Biochemist: Our target is a 4Fe-4S ferredoxin from Prosthecochloris, a small iron-sulfur protein of the family that carries electrons. The binder is an 89-residue helical miniprotein.
Target sequence: MSDTAKKRRRGRLTVPRKEIAWYPTIEPDACNSCCSCYDFCPKGVFASGEVEGLRRRPKMEVTQPYNCIVLCTACEKVCAAGAISFPKREDFERYVEYYE
Starting binder: SITVEEVVRLIREGGGDAEAAERAYRAFQEYLREGRDEMSRDEIRALWDALHAFIDVAAKNRDGPDFREILAIAREMMRMLLELFDDDN

Modelled complex:
Amino acid sequence: MSDTAKKRRRGRLTVPRKEIAWYPTIEPDACNSCCSCYDFCPKGVFASGEVEGLRRRPKMEVTQPYNCIVLCTACEKVCAAGAISFPKREDFERYVEYYE
Amino acid sequence: SITVEEVVRLIREGGGDAEAAERAYRAFQEYLREGRDEMSRDEIRALWDALHAFIDVAAKNRDGPDFREILAIAREMMRMLLELFDDDN
Repeated sequence: MSDTAKKRRRGRLTVPRKEIAWYPTIEPDACNSCCSCYDFCPKGVFASGEVEGLRRRPKMEVTQPYNCIVLCTACEKVCAAGAISFPKREDFERYVEYYE
Repeated sequence: SITVEEVVRLIREGGGDAEAAERAYRAFQEYLREGRDEMSRDEIRALWDALHAFIDVAAKNRDGPDFREILAIAREMMRMLLELFDDDN
């Protein structure tokens, strides 16, 4: 049972994470501050930004871009305002390898 | 024992209501709990794609009474799937 809780690793990155420009982009003019992306993401990629006015809710910002999982696009689907986009998946597939 | 094909099907079909989402979740838990076998690249990709399809369906029904519960299930299944990758991902 030593290290029997070893993670069952089925995928890995071929280079350090910070060398991979995979993370969401938020269009601030489209963001409606609903916080769904923040509430959903298990990796803590998002946070509320600065308040722009007394009656305005802060826009969501990507504050931890490298916490985002390479090839994950789930928050884009969760964002009802359509404010989130990602790079093309096919340009990044080479960074993820799977164990046999 | 449950097969990856059955888990994928349940996940893809599960985003429409809370009972279907719970069935998918339990099936995914069972599959991972039984996992002495290594999963292939194709199997991991199929689970990943199924989860994104689940989230698509849930998002299209965001006004439904179960939306928050279904999304919480999606979040937990994503967390479980991410444990299959390197810690750096």
How does the starting design sit?

Structural biologist: First, a caution: every structure and outcome here is a computed prediction, and nothing was measured at the bench. In the model, binder helices 3 and 4 lie across the target. Helix 3 places W48, H52 and I55 near the target's C72, T73, A74, F40 and K77. Helix 4 sets L71, R75 and M78 around the target's F40, and L82 against its K43 and I69. The binder's C-terminal end runs along the target's R9 to R12, partly through backbone hydrogen bonds. So the target offers greasy patches ringed by arginines and lysines. A design that scores above its parent is predicted to bind better.

Biochemist: Trial 1 is D86→G, in the binder's C-terminal loop. What happens?

Structural biologist: It scores level with the parent, which stays. D86 pairs backbone to backbone with the target's G11 and rests on its R12. G86 only brushes the target's R10, and binder L84 loses its backbone bond to that same arginine. The acidic side chain is probably expendable here.

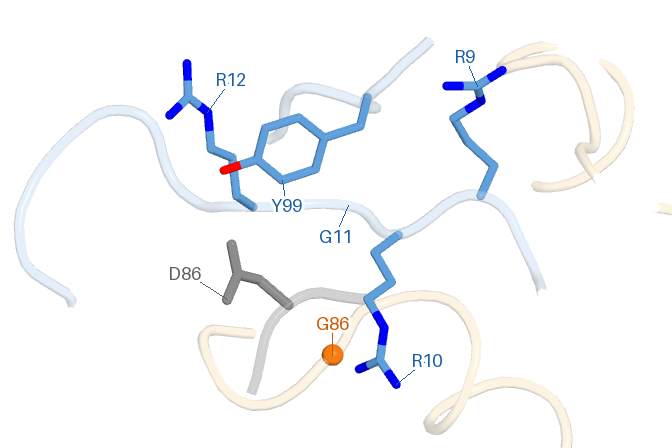
Binder D86→G, with the old side chain gray, the new one orange and the target's R9, R10, G11, R12 and Y99 blue. In every panel, a dashed line is a polar contact in that particular model; the description keeps to bonds found in a majority of the models.

Biochemist: Trial 2 pairs D56→E on helix 3 with F85→H at the end of helix 4. Does the score move?

Structural biologist: Hardly; the pair comes out even and isn't carried forward. E56 touches the target's K77 more lightly than D56 does. H85 stays on the target's G11 but leaves its Y98, and binder I55 loses K77. Both swaps are mild, an acid for an acid and a ring for a ring, which may be why little changes.

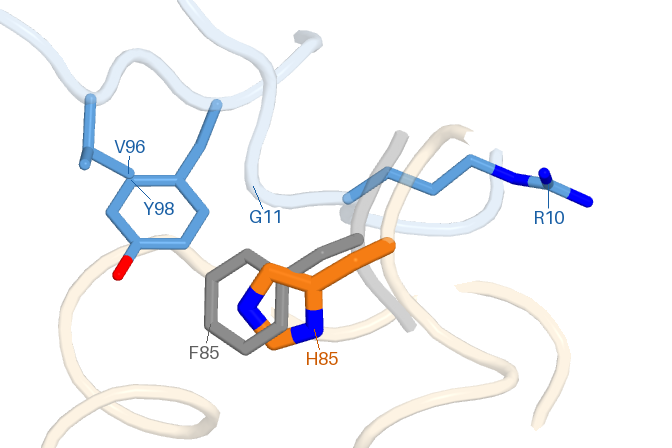
Binder F85→H beside the target's R10, G11, V96 and Y98.

Biochemist: Trial 3 combines I55→F, mid-helix 3, with L84→D, near the end of helix 4. How does that fare?

Structural biologist: Below the parent, so the parent stands. I55 packs on the target's F40 and K77, while L84 pairs through its backbone with R10 and G11. Neither replacement gets a reliable position in the model, so the contacts can't explain the drop or divide the blame.

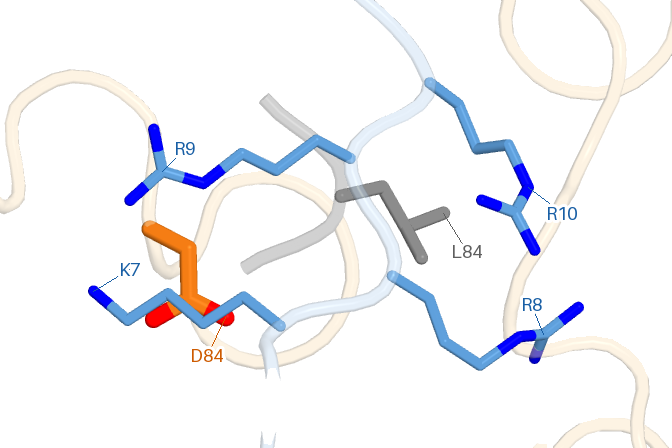
Binder L84→D, with the variant laid onto the earlier design's pose, near the target's K7, R8, R9 and R10.

Biochemist: In trial 4, I44→V on helix 3 comes with L71→S on helix 4. Where does it land?

Structural biologist: This one also scores below, and the parent is kept. I44 packs on the target's R10 and Y98; V44 only grazes Y98. L71 covers the target's F40 and V78; S71 has just a faint touch on F40. Binder D56 also loses K77, and M78 loses C72. Two smaller side chains probably bury less greasy surface, though the swaps can't be separated.

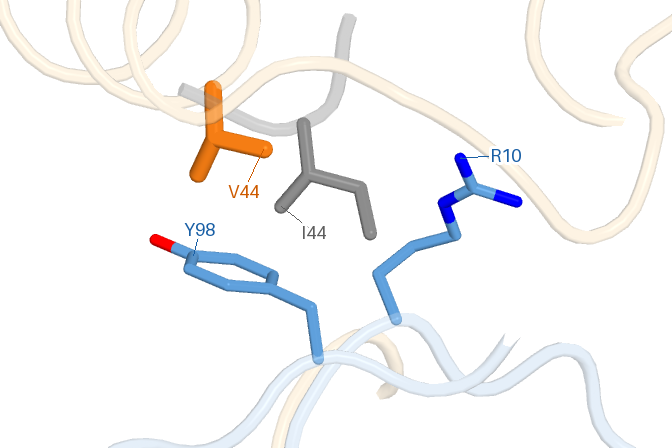
Binder I44→V beside the target's R10 and Y98.

Biochemist: Trial 5 is L82→H, late in helix 4. What does histidine do there?

Structural biologist: It leaves the score about where it was, so the parent doesn't change. H82 packs on the target's K43 and I69, just as L82 does. Nearby, binder I55 trades K77 for A74, F85 gains V96, and M78 loses F40. The histidine ring seems able to cover the same surface.

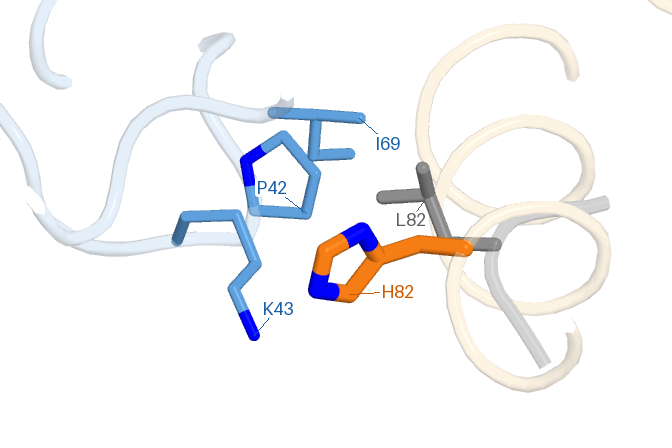
Binder L82→H against the target's P42, K43 and I69.

Biochemist: Trial 6 is D88→E, in the C-terminal loop. Any effect?

Structural biologist: None to speak of: it matches the parent, which remains. Either residue makes only faint contact with the target's L13 and R17. The charge is the same and the contact is marginal, so a flat result is unsurprising.

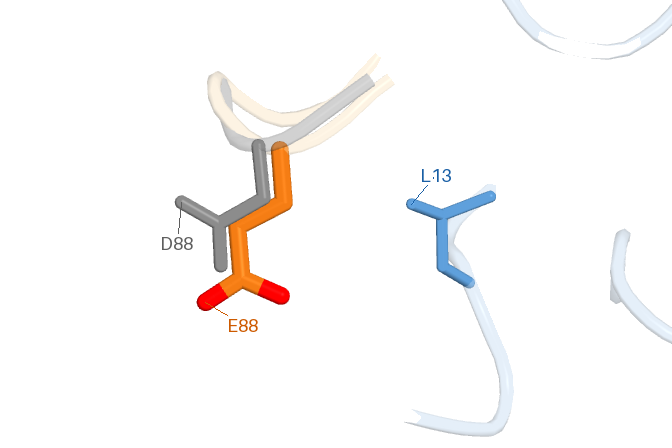
Binder D88→E near the target's L13.

Biochemist: Trial 7 is H52→Y, in the middle of helix 3. What does it give?

Structural biologist: It scores above the parent and becomes the new one. The H52 side chain hydrogen-bonds to the backbone of the target's T73 and packs on T73 and A74. Y52 instead packs on A74 and K77. Elsewhere, the backbone of binder M39 gains a bond to R10, while L71 leaves F40. The likely gain is a larger aromatic surface, now reaching the lysine.

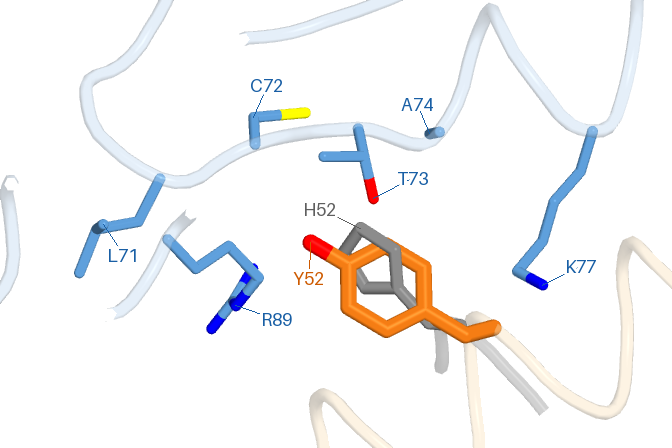
Binder H52→Y among the target's L71, C72, T73, A74, K77 and R89.

Biochemist: Trial 8 joins E38→D, in the loop before helix 3, with L71→D on helix 4. What follows?

Structural biologist: The design scores far below, and the parent holds. E38 only skims the target's R8, whereas L71 packs on its V78. Neither aspartate is placed with confidence. A charge set against greasy V78 is a plausible culprit, but E38→D came along with it.

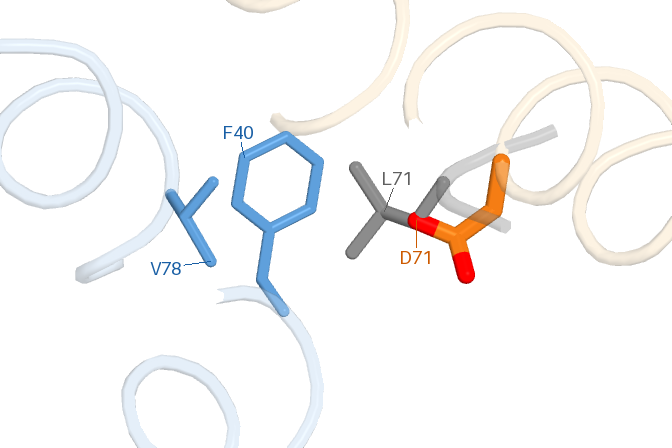
Binder L71→D beside the target's F40 and V78.

Biochemist: Trial 9 is I55→L, on helix 3. Does the branching matter?

Structural biologist: Apparently so, since leucine scores above the parent and is carried forward. I55 packs on the target's F40 and K77; L55 keeps both and adds A74. The two side chains are equally greasy, so the difference is probably one of shape and fit.

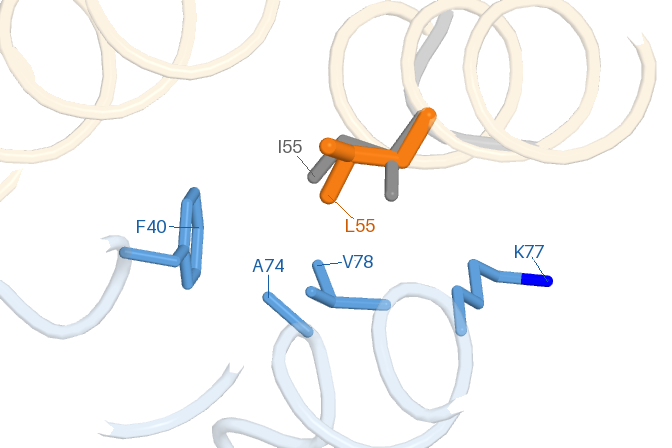
Binder I55→L with the target's F40, A74, K77 and V78.

Biochemist: Trial 10 is L82→F, back at the helix 4 site. And the ring here?

Structural biologist: Phenylalanine scores far below, leaving the parent in place. Yet it gains contacts: F82 keeps the target's K43 and I69 and adds P42 and C72. Other changes are mixed, with binder L71 trading V78 for F40 and R75 losing P42. The contacts don't account for so large a fall.

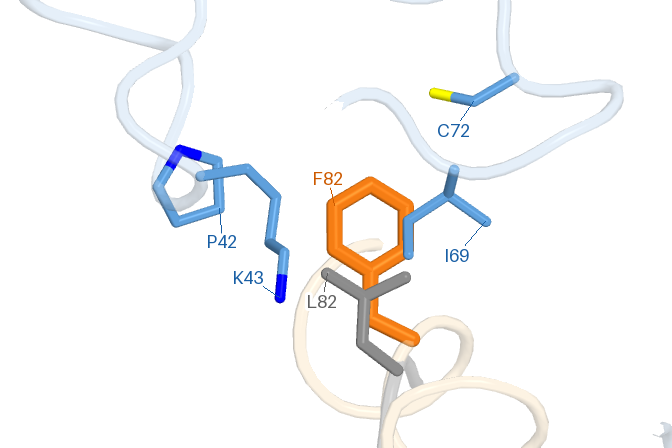
Binder L82→F against the target's P42, K43, I69 and C72.

Biochemist: Trial 11 is N89→Q, at the binder's last residue. What changes?

Structural biologist: The score doesn't, and the parent stays. The N89 side chain hydrogen-bonds to the backbone of the target's V70 and packs on L13. Q89 holds no lasting contact. The chain's very end probably adds little by itself.

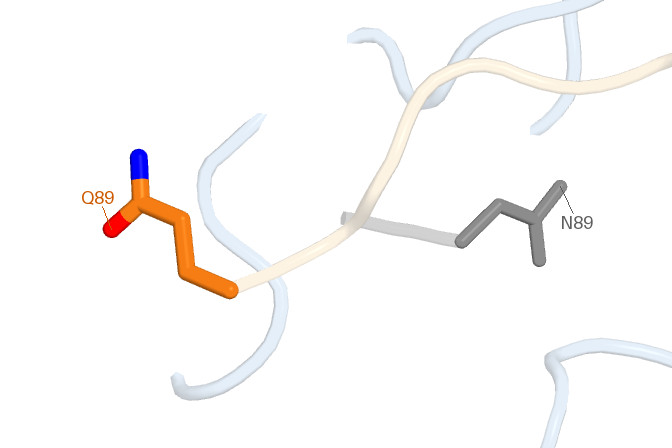
Binder N89→Q, with the old binder laid onto the new pose and no target residue close enough to be drawn.

Biochemist: Trial 12 couples I44→Y on helix 3 with D86→N in the C-terminal loop. How do they do together?

Structural biologist: They finish level, so nothing is carried forward. Y44 keeps the target's Y98 but drops R10. D86 has a salt bridge with R9 and a hydrogen bond to Y99; N86 has neither and only brushes the surface. Meanwhile binder R41 gains a salt bridge with the target's E100. Gains and losses may cancel, but this pair can't show which swap does what.

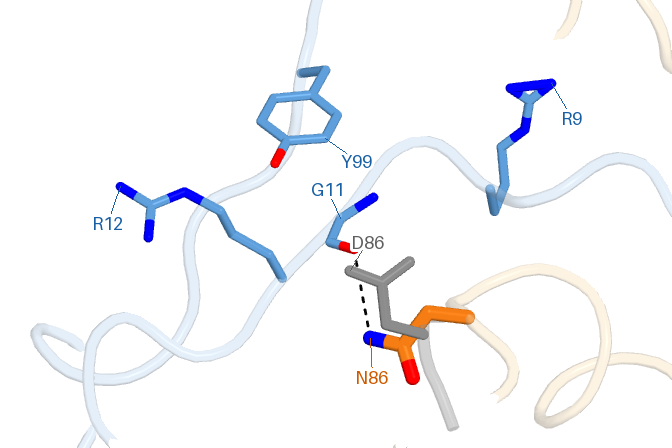
Binder D86→N near the target's R9, G11, R12 and Y99.

Biochemist: Trial 13 puts R62→Q, in the loop between helices 3 and 4, together with N89→Q. Better or worse?

Structural biologist: Better: it scores above and becomes the parent. The R62 side chain hydrogen-bonds to the backbone of the target's V78 and packs on A80; Q62 barely reaches A80. This time Q89 keeps the bond to V70's backbone and packs on L13 and I69. Binder W48, L55 and L71 also pick up C72, V78 and S36 respectively. N89→Q alone was neutral on this same parent, so R62→Q seems to be needed, alone or in partnership. Removing a positive charge near a target rich in them may help.

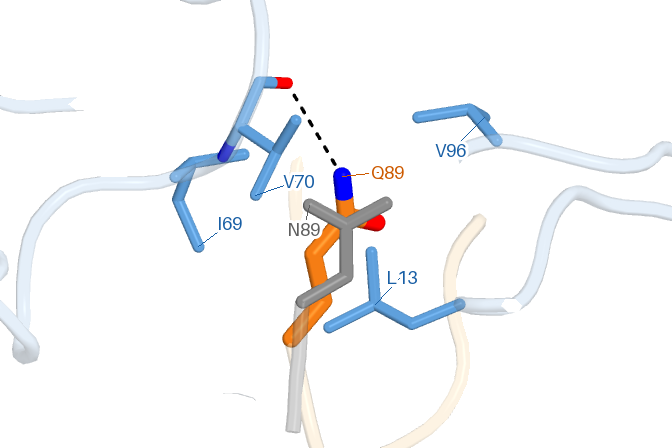
Binder N89→Q with the target's L13, I69, V70 and V96.

Biochemist: Trial 14 takes Y52→W on helix 3 with D88→Y in the C-terminal loop. What is the verdict?

Structural biologist: Far below the parent, which is retained. In this parent, Y52 hydrogen-bonds to both the backbone and the side chain of the target's T73, and packs on T73, A74 and K77. W52 keeps the packing but loses both bonds. Y88 now packs on R12 and L13. The missing bonds to T73 could explain the drop, though D88→Y might share the blame.

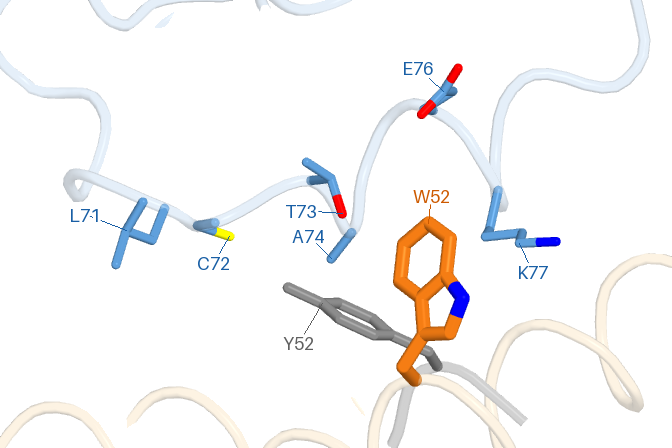
Binder Y52→W among the target's L71, C72, T73, A74, E76 and K77.

Biochemist: Trial 15 joins A74→M, on the binder's helix 4, with D88→E. How does it score?

Structural biologist: Far below again, so the parent is unchanged. Binder A74 packs on the target's F40, and so does M74. E88 loses its faint contacts. Around them, binder L71 leaves S36, R75 loses a bond to the backbone of C41, and L82 leaves K43. D88→E alone was neutral on an earlier parent, which throws suspicion on A74→M. Perhaps the longer side chain is too bulky there.

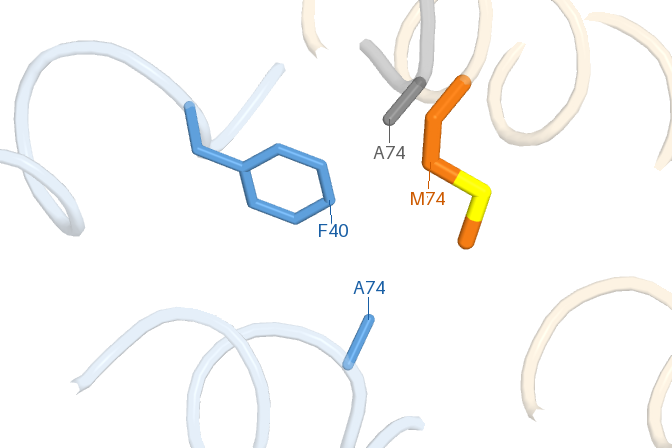
Binder A74→M beside the target's F40 and A74.

Biochemist: Trial 16 is Y52→E, alone on helix 3. Can an acid work among those basic residues?

Structural biologist: Not by this prediction; it scores far below and is dropped. E52 stays on the target's K77 and forms a salt bridge with R89, but gives up the hydrogen bonds to T73 and the packing on T73 and A74. One salt bridge probably doesn't repay the loss of the aromatic ring and those bonds.

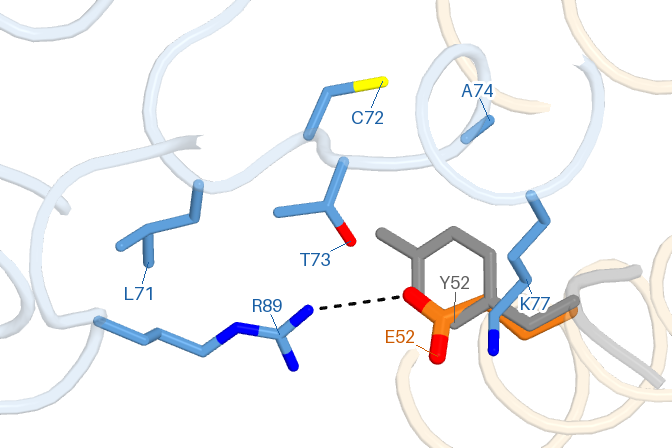
Binder Y52→E with the target's L71, C72, T73, A74, K77 and R89.

Biochemist: Trial 17 brings D56→E on helix 3 and L82→H on helix 4 together. Where does that leave us?

Structural biologist: Above the parent, so this design takes over. E56 still packs on the target's K77, without D56's salt bridge. H82 holds K43 and I69 and adds P42 and C72. Binder M39 regains its backbone bond to R10, and I44 packs on R10 too. F82 touched the same four residues and did badly, so reach alone isn't the answer; histidine's polarity may help. The pair can't be split, and L82→H alone was neutral on the starting design.

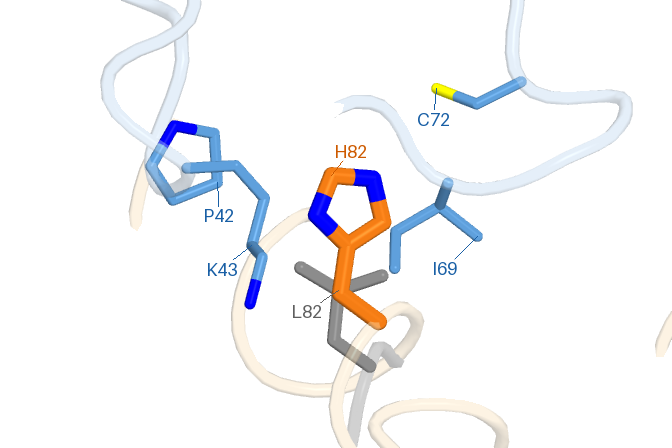
Binder L82→H against the target's P42, K43, I69 and C72.

Biochemist: Trial 18 combines M78→N on helix 4 with D86→G in the C-terminal loop. What is the effect?

Structural biologist: A large loss: it scores far below, and the parent stands. M78 packs on the target's F40, P42 and C72, while N78 keeps only F40. G86 gives up a faint touch on R9. Binder M39 and I44 both lose R10. D86→G alone was neutral on the starting design, so M78→N is the likelier cause.

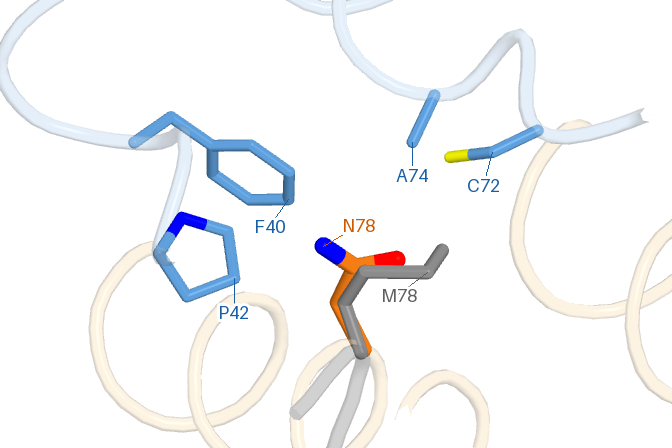
Binder M78→N with the target's F40, P42, C72 and A74.

Biochemist: Trial 19 is M78→N by itself. What does it show?

Structural biologist: The single swap also scores far below, and the parent is kept. Again N78 holds F40 but loses P42 and C72. Binder L71 leaves S36 and V78, and R68 loses its salt bridge with the target's D39. A short, polar side chain probably can't replace methionine's long, greasy one.

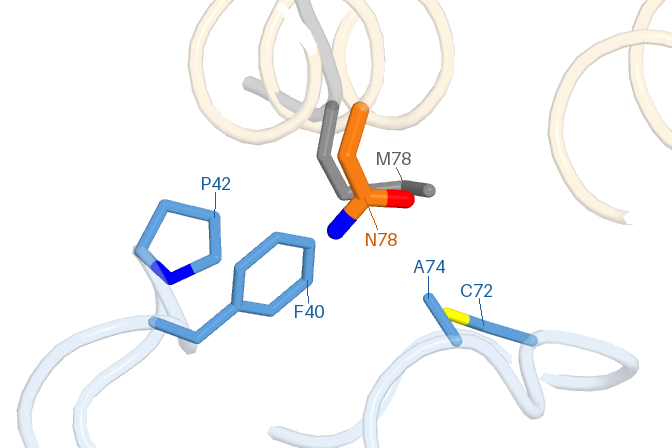
Binder M78→N, tested alone, with the target's F40, P42, C72 and A74.

Biochemist: Which design is the overall best, then?

Structural biologist: The one from trial 17, which scores far above the start and has a confidently predicted interface. It carries H52→Y, I55→L, D56→E, R62→Q, L82→H and N89→Q.
Final binder: SITVEEVVRLIREGGGDAEAAERAYRAFQEYLREGRDEMSRDEIRALWDALYAFLEVAAKNQDGPDFREILAIAREMMRMLHELFDDDQ

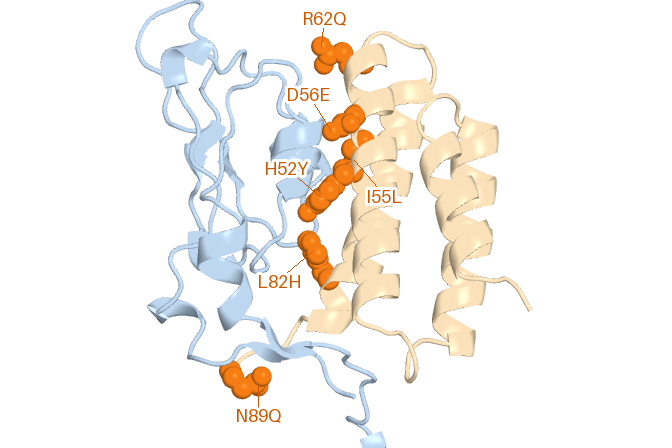
The whole final complex, with the target pale blue, the binder pale orange and the side chains that differ from the start shown as orange spheres.

Biochemist: So what does this target want from a binder?

Structural biologist: The predictions favor a greasy core on helices 3 and 4, gathered around the target's F40. Position 78 needs a long, greasy side chain: methionine also covers P42 and C72, and asparagine alone costs a lot. Position 55 favors leucine over isoleucine. At 71, leucine is the safe choice, since serine and aspartate both appeared in losing pairs, though never alone.

Position 52 favors tyrosine, an aromatic ring that can also hydrogen-bond to T73. It beats histidine and glutamate in single swaps; tryptophan lost too, but with a partner. At 82, avoid phenylalanine. Histidine is tolerated alone and belongs to a winning pair with D56→E. Keep the binder's A74 small, with some doubt, because methionine was tried there only alongside D88→E.

The target's basic rim makes acids look attractive, but the predictions favor them at the edges, as with E56 beside K77 or D87 beside R9, and not in place of Y52. Giving up the arginine at 62 may help, though that was seen only with N89→Q. The C-terminal loop is forgiving: D86→G and D88→E are each neutral alone. Last, counting contacts can mislead, as L82→F shows by gaining neighbors and still scoring far below.